Biochemist: Which surface of this gammaproteobacterial iron permease does the binder cover? Here are the starting sequences.

Target: MKKHVLWILLVVITSTVIANESSWLTVAEAVVKHIDEAEAAYAKGDSTEAKRAVVSAYFGVFEDRKMEAAMRMELGAKHTYLVEKNFGKFRKAIQQNAGAEQVALIAEEIRLAMRRDALLLDQAGIPLEVFKVNQ

Minibinder: EEEEIREEILDNYEFFEDFMELVEEERGGNLDDEMQEYLRQRMIDFMRRRIIYAIIFDRNEEEEEE

A model of the two together, with the target as the first chain:
């Protein structure tokens, strides 16, 4: 009995530390880095590079590192759909040259959603390793 | 209403095409059979999810006139 409680507590404590170092927030910040790059490229007038950065953010990180799947499972399909639409809106705004203000508004919405939802996933204790098996 | 769905399908298809172009460039223009199958599966999952959820959730997003 006591050994099982100790092991559970140790696993929980260790998982919390490991989760903070390879947490969903780390995945979210990788997404945010690409969003920042997309906005910067757009501001320089390089719409092609901006769209490639959005592609990297969504397909290369958000989907590939299974944050979309984890959000869909834990936060619900509708919530996840409404959040992930913003990547497409961001790309479209860049493609249509909607202007720096509109592009910045969408970029900030993505940053806030990524950080908020990553914290919710981390608080829920969703392990990254479970979804990595599907790579 | 139909035009909104068609536009969203086209937008999502173009988004995935940008992804395929990026992967192809990173791989020097050659995609082996395993990578092609991987991209096909990702496209099916992406398009299915986006189309179905657009129909279900955009139509179920609260109309302002409820």
């Amino acid at each position: 009995m006591k050994k099982h409680v100790l092991w559970i507590l140790l696993v929980v404590i260790t998982s919390t530390v490991i989760a903070n170092e390879s947490s969903w927030l780390t995945v979210a910040e990788a997404v945010v880095k690409h969003i920042d790059e997309a906005e910067a490229a757009y501001a320089k007038g390089d719409s092609t590079e901006a769209k490639r950065a959005v592609v990297s953010a969504y397909f290369g990180v958000f989907e590939d590192r299974k944050m979309e799947a984890a959000m869909r499972m834990e936060l619900g399909a509708k919530h996840t759909y409404l959040v992930e639409k913003n990547f497409g809106k961001f790309r479209k705004a860049i493609q249509q040259n909607a202007g720096a203000e509109q592009v910045a508004l969408i970029a900030e919405e993505i940053r806030l959603a990524m950080r908020r939802d990553a914290l919710l996933l981390d608080q829920a204790g969703i392990p990254l390793e479970v979804f990595k098996v599907n790579q | 209403e139909e035009e909104e769905i068609r536009e969203e399908i086209l937008d999502n298809y173009e988004f995935f095409e940008d992804f395929m172009e990026l992967v192809e460039e990173e791989r020097g223009g050659n995609l082996d059979d395993e990578m092609q199958e991987y991209l096909r599966q990702r496209m099916i999952d992406f398009m299915r999810r986006r189309i179905i959820y657009a129909i279900i959730f955009d139509r179920n997003e609260e109309e302002e006139e409820e």

Structural biologist: A helical face, where the target's V55, Y58, F59 and Y81 lie among charged side chains. Two binder helices rest against it. All structures and binding effects here are predictions and may be mistaken.

Biochemist: The starting binder is our working design. Does E14Q+F15V+E25Q+F57E strengthen or weaken the complex?

Structural biologist: It greatly weakens the predicted complex, leaving no reliable pose. The binder's F15, on helix 1, normally nestles among the target's V54, V55, Y58, F59, F87, G88 and R91. Valine probably underfills that space, but two salt bridges and another aromatic ring go too, so the blame is shared.

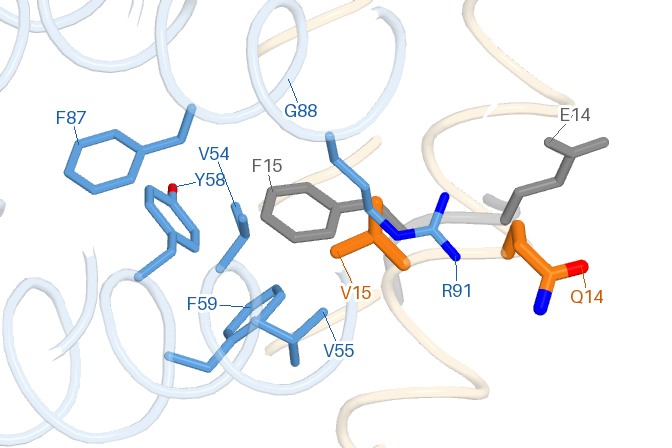
Binder mutations F15V and E14Q near the target's V55, Y58, F59 and R91, with old side chains gray, new ones orange and target residues blue. Only one of the repeated predictions is pictured each time, with dashes for its possible hydrogen bonds; the text goes by what most predictions agree on, which may be fewer bonds.

Biochemist: Judge E14D+E25V+F46L+F57L: does binding drop?

Structural biologist: Yes, predicted binding drops steeply, and the pose is uncertain. On binder helix 2, F46 lies against the target's Y58 and F59, and F57 against A77, K78 and Y81. Leucines may cover these patches poorly, though no single mutation is isolated.

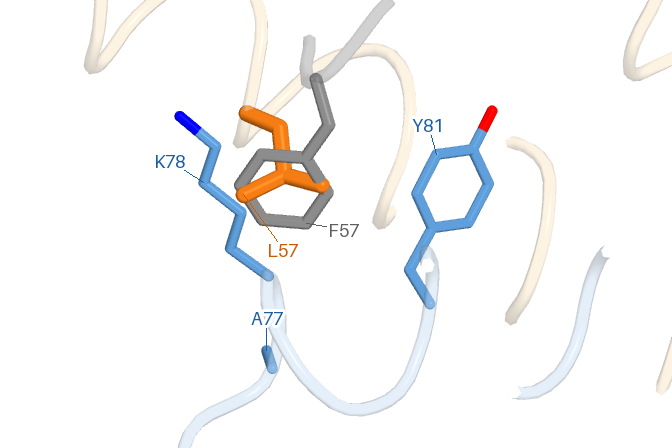
Binder F57L beside the target's A77, K78 and Y81.

Biochemist: Before I order E14V+F16L+R42I+E61V, does it hurt binding?

Structural biologist: Yes, badly in the prediction, with no trustworthy placement. The binder's R42 pairs with the target's E63 and D64 and hydrogen-bonds to the backbone of F59. Isoleucine can do neither, making it one plausible culprit.

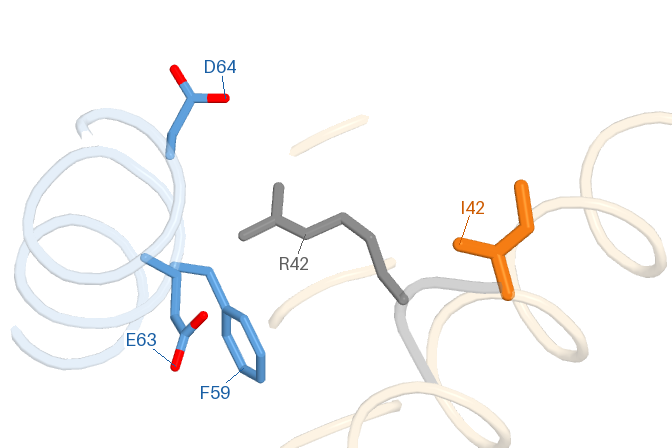
Binder R42I beside the target's F59, E63 and D64.

Biochemist: Does E7Q alone strengthen or weaken the complex?

Structural biologist: Neither, as modelled. The binder's E7 forms a salt bridge with the target's K92, which glutamine only grazes. Binder D11 also pairs with that lysine, perhaps making E7 dispensable.

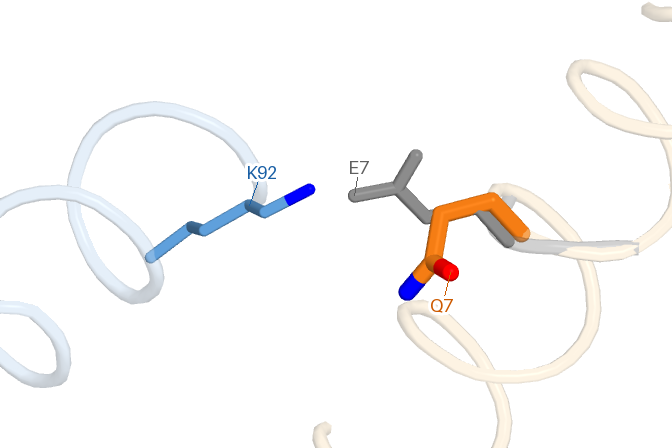
Binder E7Q beside the target's K92.

Biochemist: Does binding drop with F16H+F19M+E25D+F46G?

Structural biologist: Yes, it is predicted to plunge, and no pose is convincing. The binder's F16, F19 and F46 all touch the target's F59, with F19 also reaching V55. Replacing them together probably dismantles a hydrophobic cluster, and glycine may loosen helix 2.

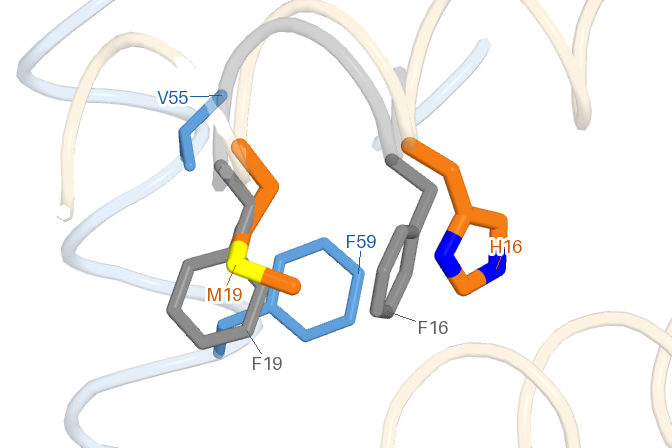
Binder F19M and F16H beside the target's V55 and F59.

Biochemist: Would E8A+L22Y+E25G+F57L hurt binding?

Structural biologist: Yes, predicted binding suffers. Binder Y22 still touches the target's V55, but A8 loses the hydrogen bond to Y81, G25 the bridge to R52, and L57 the contact with A77. Binder D58 also lets go of Y81, so a thinner cover around that ring may contribute.

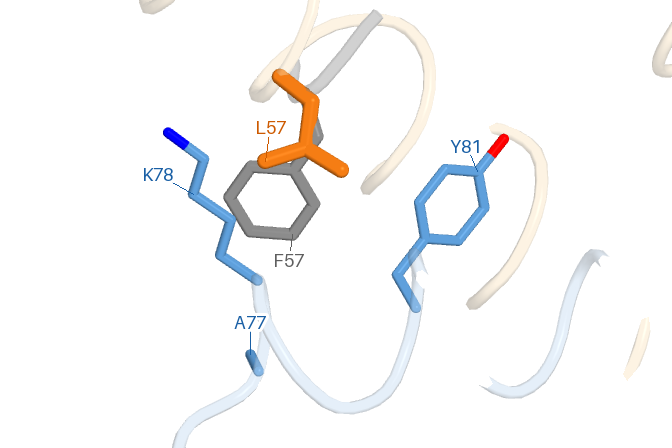
Binder F57L near the target's A77, K78 and Y81.

Biochemist: Is the complex stronger or weaker with E14K+R49N+F57E+E61D?

Structural biologist: Weaker, by prediction. The binder's R49 bridges the target's E63, E68 and E84 and hydrogen-bonds to Y58. Short, neutral asparagine keeps none of that. Binder E57 retains only Y81, while K14 and D61 give up their holds on the target's R91 and L82, so several losses could add up.

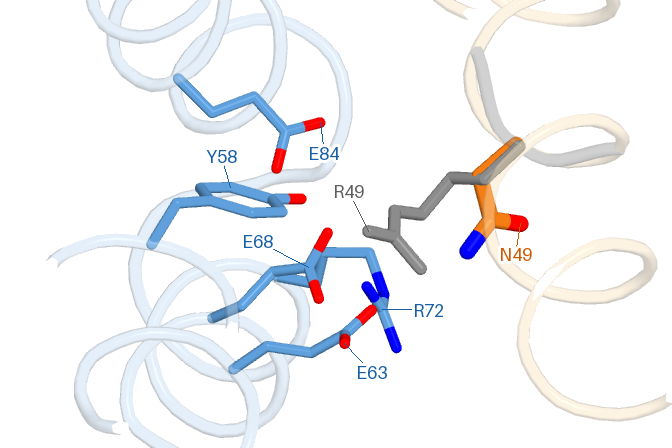
Binder R49N among the target's Y58, E63, E68, R72 and E84.

Biochemist: Judge E14M+F19V+R49I+N60E: does binding fall?

Structural biologist: Yes, computed binding falls sharply, with no dependable pose. Isoleucine at binder position 49 offers the target's acidic cluster no charge, and valine at 19 offers V55 and F59 less surface. Either could matter.

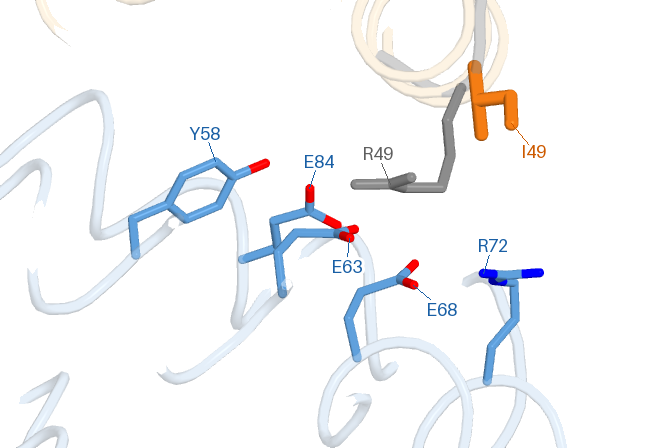
Binder R49I among the target's Y58, E63, E68 and E84.

Biochemist: Before E25Y goes on my order sheet, does it hurt?

Structural biologist: No, it's predicted to be essentially neutral. The binder trades a salt bridge with the target's R52 for a ring resting against it. Arginine can partner either acids or aromatics, which may explain the tie.

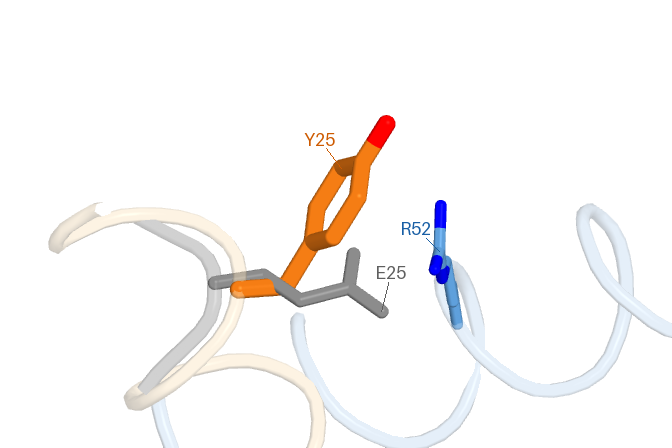
Binder E25Y beside the target's R52.

Biochemist: Does E7R+E14Q+R49K+Y53W strengthen or weaken the complex?

Structural biologist: It weakens the modelled complex. Binder K49 bridges only the target's E68, suggesting that charge alone can't replace arginine's broad, hydrogen-bonding tip. However, binder R7 also puts a positive charge near the target's K92, Q14 loses the bridge to R91, and W53 no longer leans on R72.

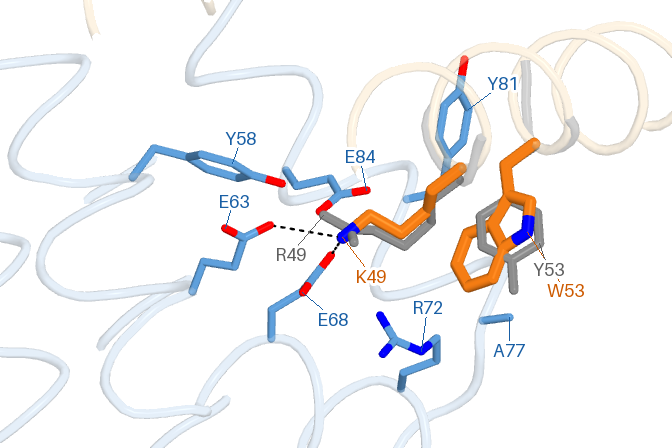
Binder R49K and Y53W near the target's E63, E68, R72, Y81 and E84.

Biochemist: And F57D by itself: does binding drop?

Structural biologist: Yes, in the prediction. Aspartate still touches the target's Y81 but leaves A77 and K78, and neighbouring binder D58 loses both Y81 and K85. With just one mutation, this step suggests the large ring both covers that patch and steadies its neighbour.

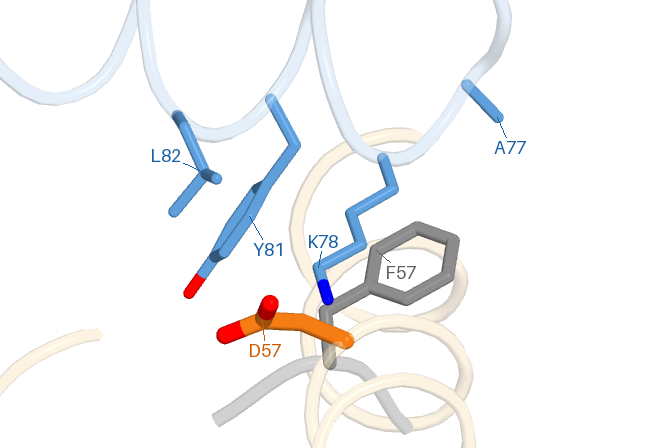
Binder F57D near the target's A77, K78, Y81 and L82.

Biochemist: Would I harm binding with E14A+F16H+Y38L+F46Q?

Structural biologist: Yes, it is expected to suffer. Binder H16 and Q46 still touch the target's F59, and Q46 gains a hydrogen bond to Y58, but binder R49 loses its bonds to Y58 and E84. Polar groups may suit this aromatic patch poorly, though the other mutations cloud that reading.

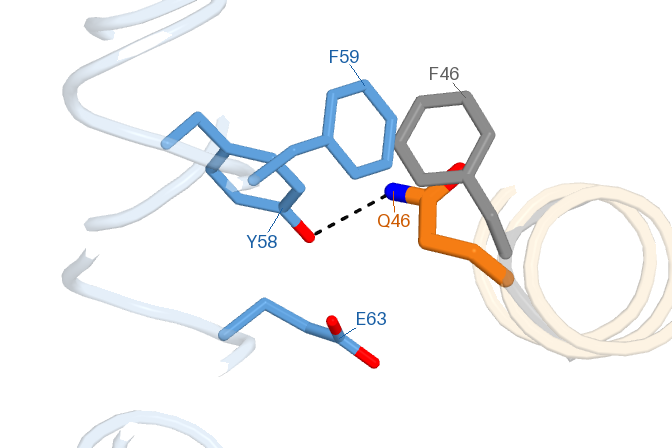
Binder F46Q beside the target's Y58, F59 and E63.

Biochemist: Does D58E make the complex stronger or weaker?

Structural biologist: Neither, according to the prediction. The longer acid on the binder keeps the hydrogen bond and packing with the target's Y81 and the salt bridge with K85. Either length appears to fit.

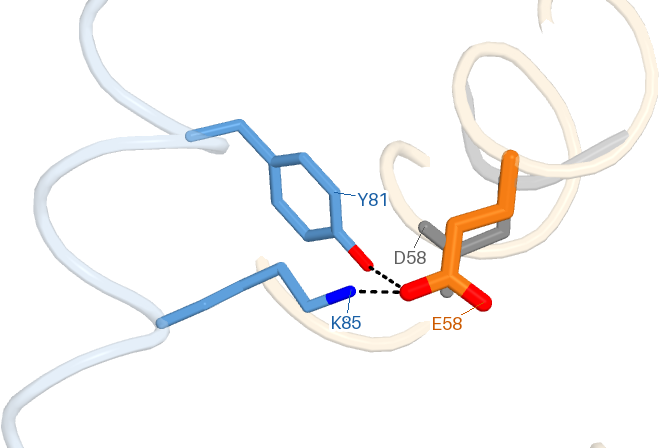
Binder D58E beside the target's Y81 and K85.

Biochemist: Judge F15Y+F16Y+F19A+E25F: does binding decline?

Structural biologist: Yes, predicted binding declines severely, and the binder can't be placed reliably. A hydroxyl at binder position 15 may crowd its snug site, while alanine at 19 would uncover the target's V55 and F59. Both explanations are tentative. No mutation so far is carried forward.

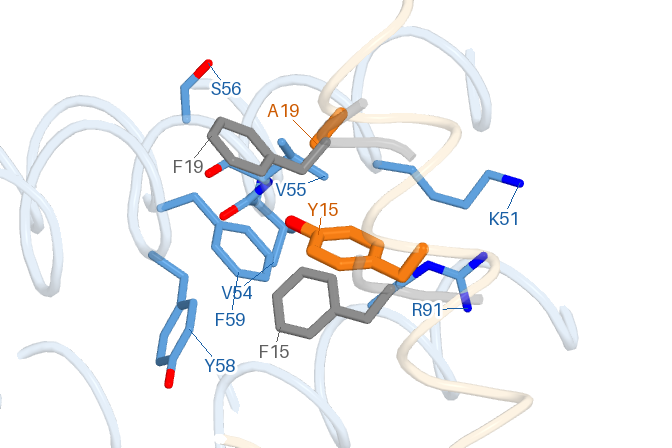
Binder F15Y and F19A, with the variant laid onto the earlier design's pose, near the target's V54, V55, Y58, F59 and R91.

Biochemist: Before I order Y53D, does it hurt binding?

Structural biologist: No, it's predicted to help, and it enters the working design. The binder's tyrosine rested against the target's R72, A77 and Y81. Aspartate keeps Y81 and forms a salt bridge with R72, which also lies near binder R49. Offsetting those neighbouring positive charges may outweigh the new acid's closeness to the target's E84 and binder D58's loss of Y81.

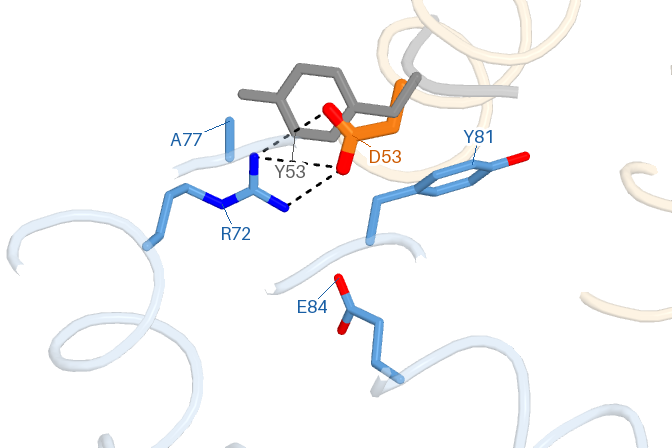
Binder Y53D among the target's R72, A77, Y81 and E84.

Biochemist: On that background, does E7Q strengthen or weaken the complex?

Structural biologist: Again neither, as computed. The binder's bridge to the target's K92 fades to a glancing contact at little apparent cost. We keep E7.

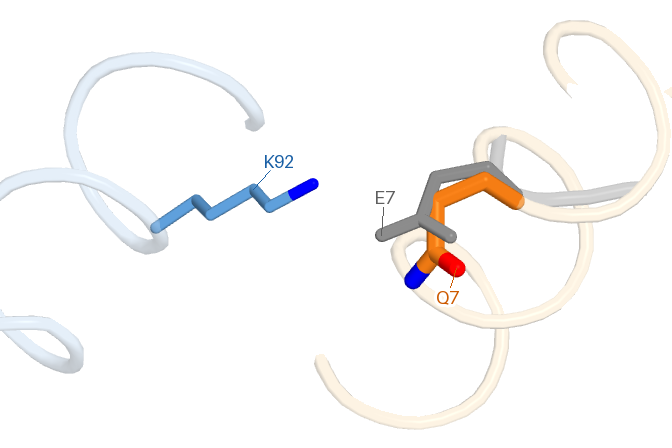
Binder E7Q near the target's K92.

Biochemist: Does binding drop with R6L?

Structural biologist: No, predicted binding holds steady. Neither side chain at this spot on binder helix 1 makes lasting contact with the target, so little change makes sense. R6 stays.

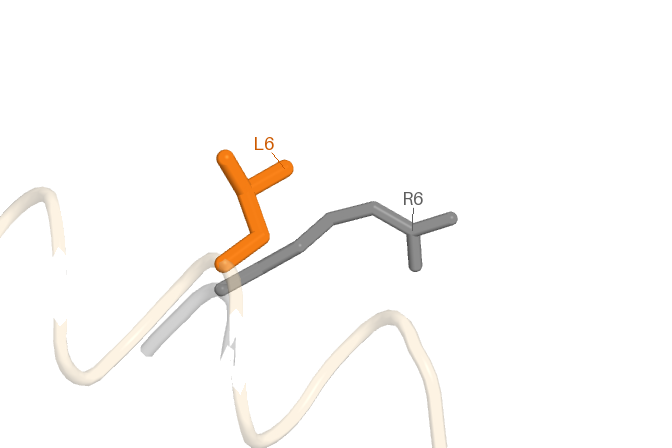
Binder R6L, with no target residue close enough to draw.

Biochemist: Would ordering E14L+M35I+R50Q+A54I cost me binding?

Structural biologist: No, predicted binding improves, and all four join the working design. Binder I54 packs against the target's Y81, which alanine scarcely reached, and Q50 replaces a salt bridge to E84 with a hydrogen bond. Binder E8 gains a bridge to the target's K85, though it stops packing on Y81, and D58 regains its hydrogen bond to that ring. Binder L14 gives up the bridge to the target's R91, and I35 has no steady contact. Better cover of Y81 is a plausible cause, but no mutation earns the credit alone.

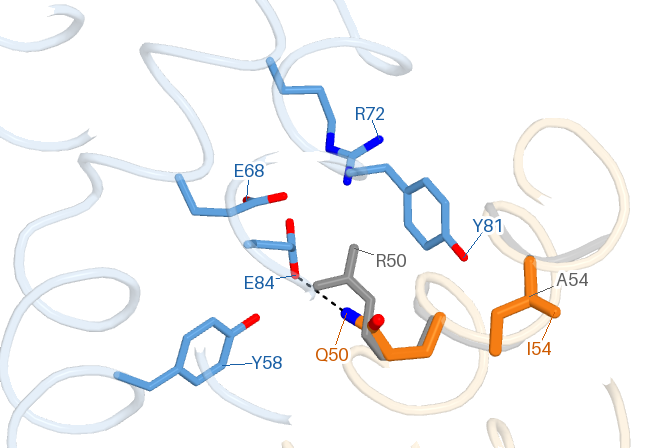
Binder R50Q and A54I near the target's Y58, E68, R72, Y81 and E84.

Biochemist: Which design comes out best overall?

Structural biologist: That one, carrying E14L+M35I+R50Q+Y53D+A54I. It is predicted to bind far better than the start, and its modelled interface is confident.

Final binder: EEEEIREEILDNYLFFEDFMELVEEERGGNLDDEIQEYLRQRMIDFMRRQIIDIIIFDRNEEEEEE

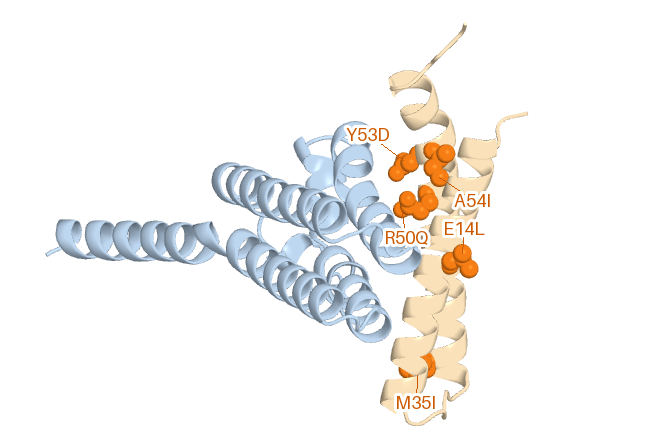
The whole final complex, with the target pale blue, the binder pale orange and side chains that differ from the start as orange spheres.

Biochemist: So what does this target want from a binder?

Structural biologist: The predictions favor two hydrophobic patches with matched charges around them. Binder phenylalanines at 15, 16, 19 and 46 cover the target's V55, Y58 and F59 region, while F57 and I54 flank the target's Y81. Binder arginines at 42 and 49 serve the target's E63, D64, E68 and E84. Aspartate at binder position 53 suits the target's R72, and either acid at 58 suits Y81 and K85. Single mutations support F57 and D53 directly, whereas the other rings, the arginines and I54 were changed only in combinations.

The edges look more forgiving: binder position 6 accepts leucine, 7 glutamine and 25 tyrosine, and the best design does without the salt bridges at 14 and 50. The predictions argue against shrinking the phenylalanines or making them polar, replacing those two arginines, and above all disturbing several of these central contacts at once.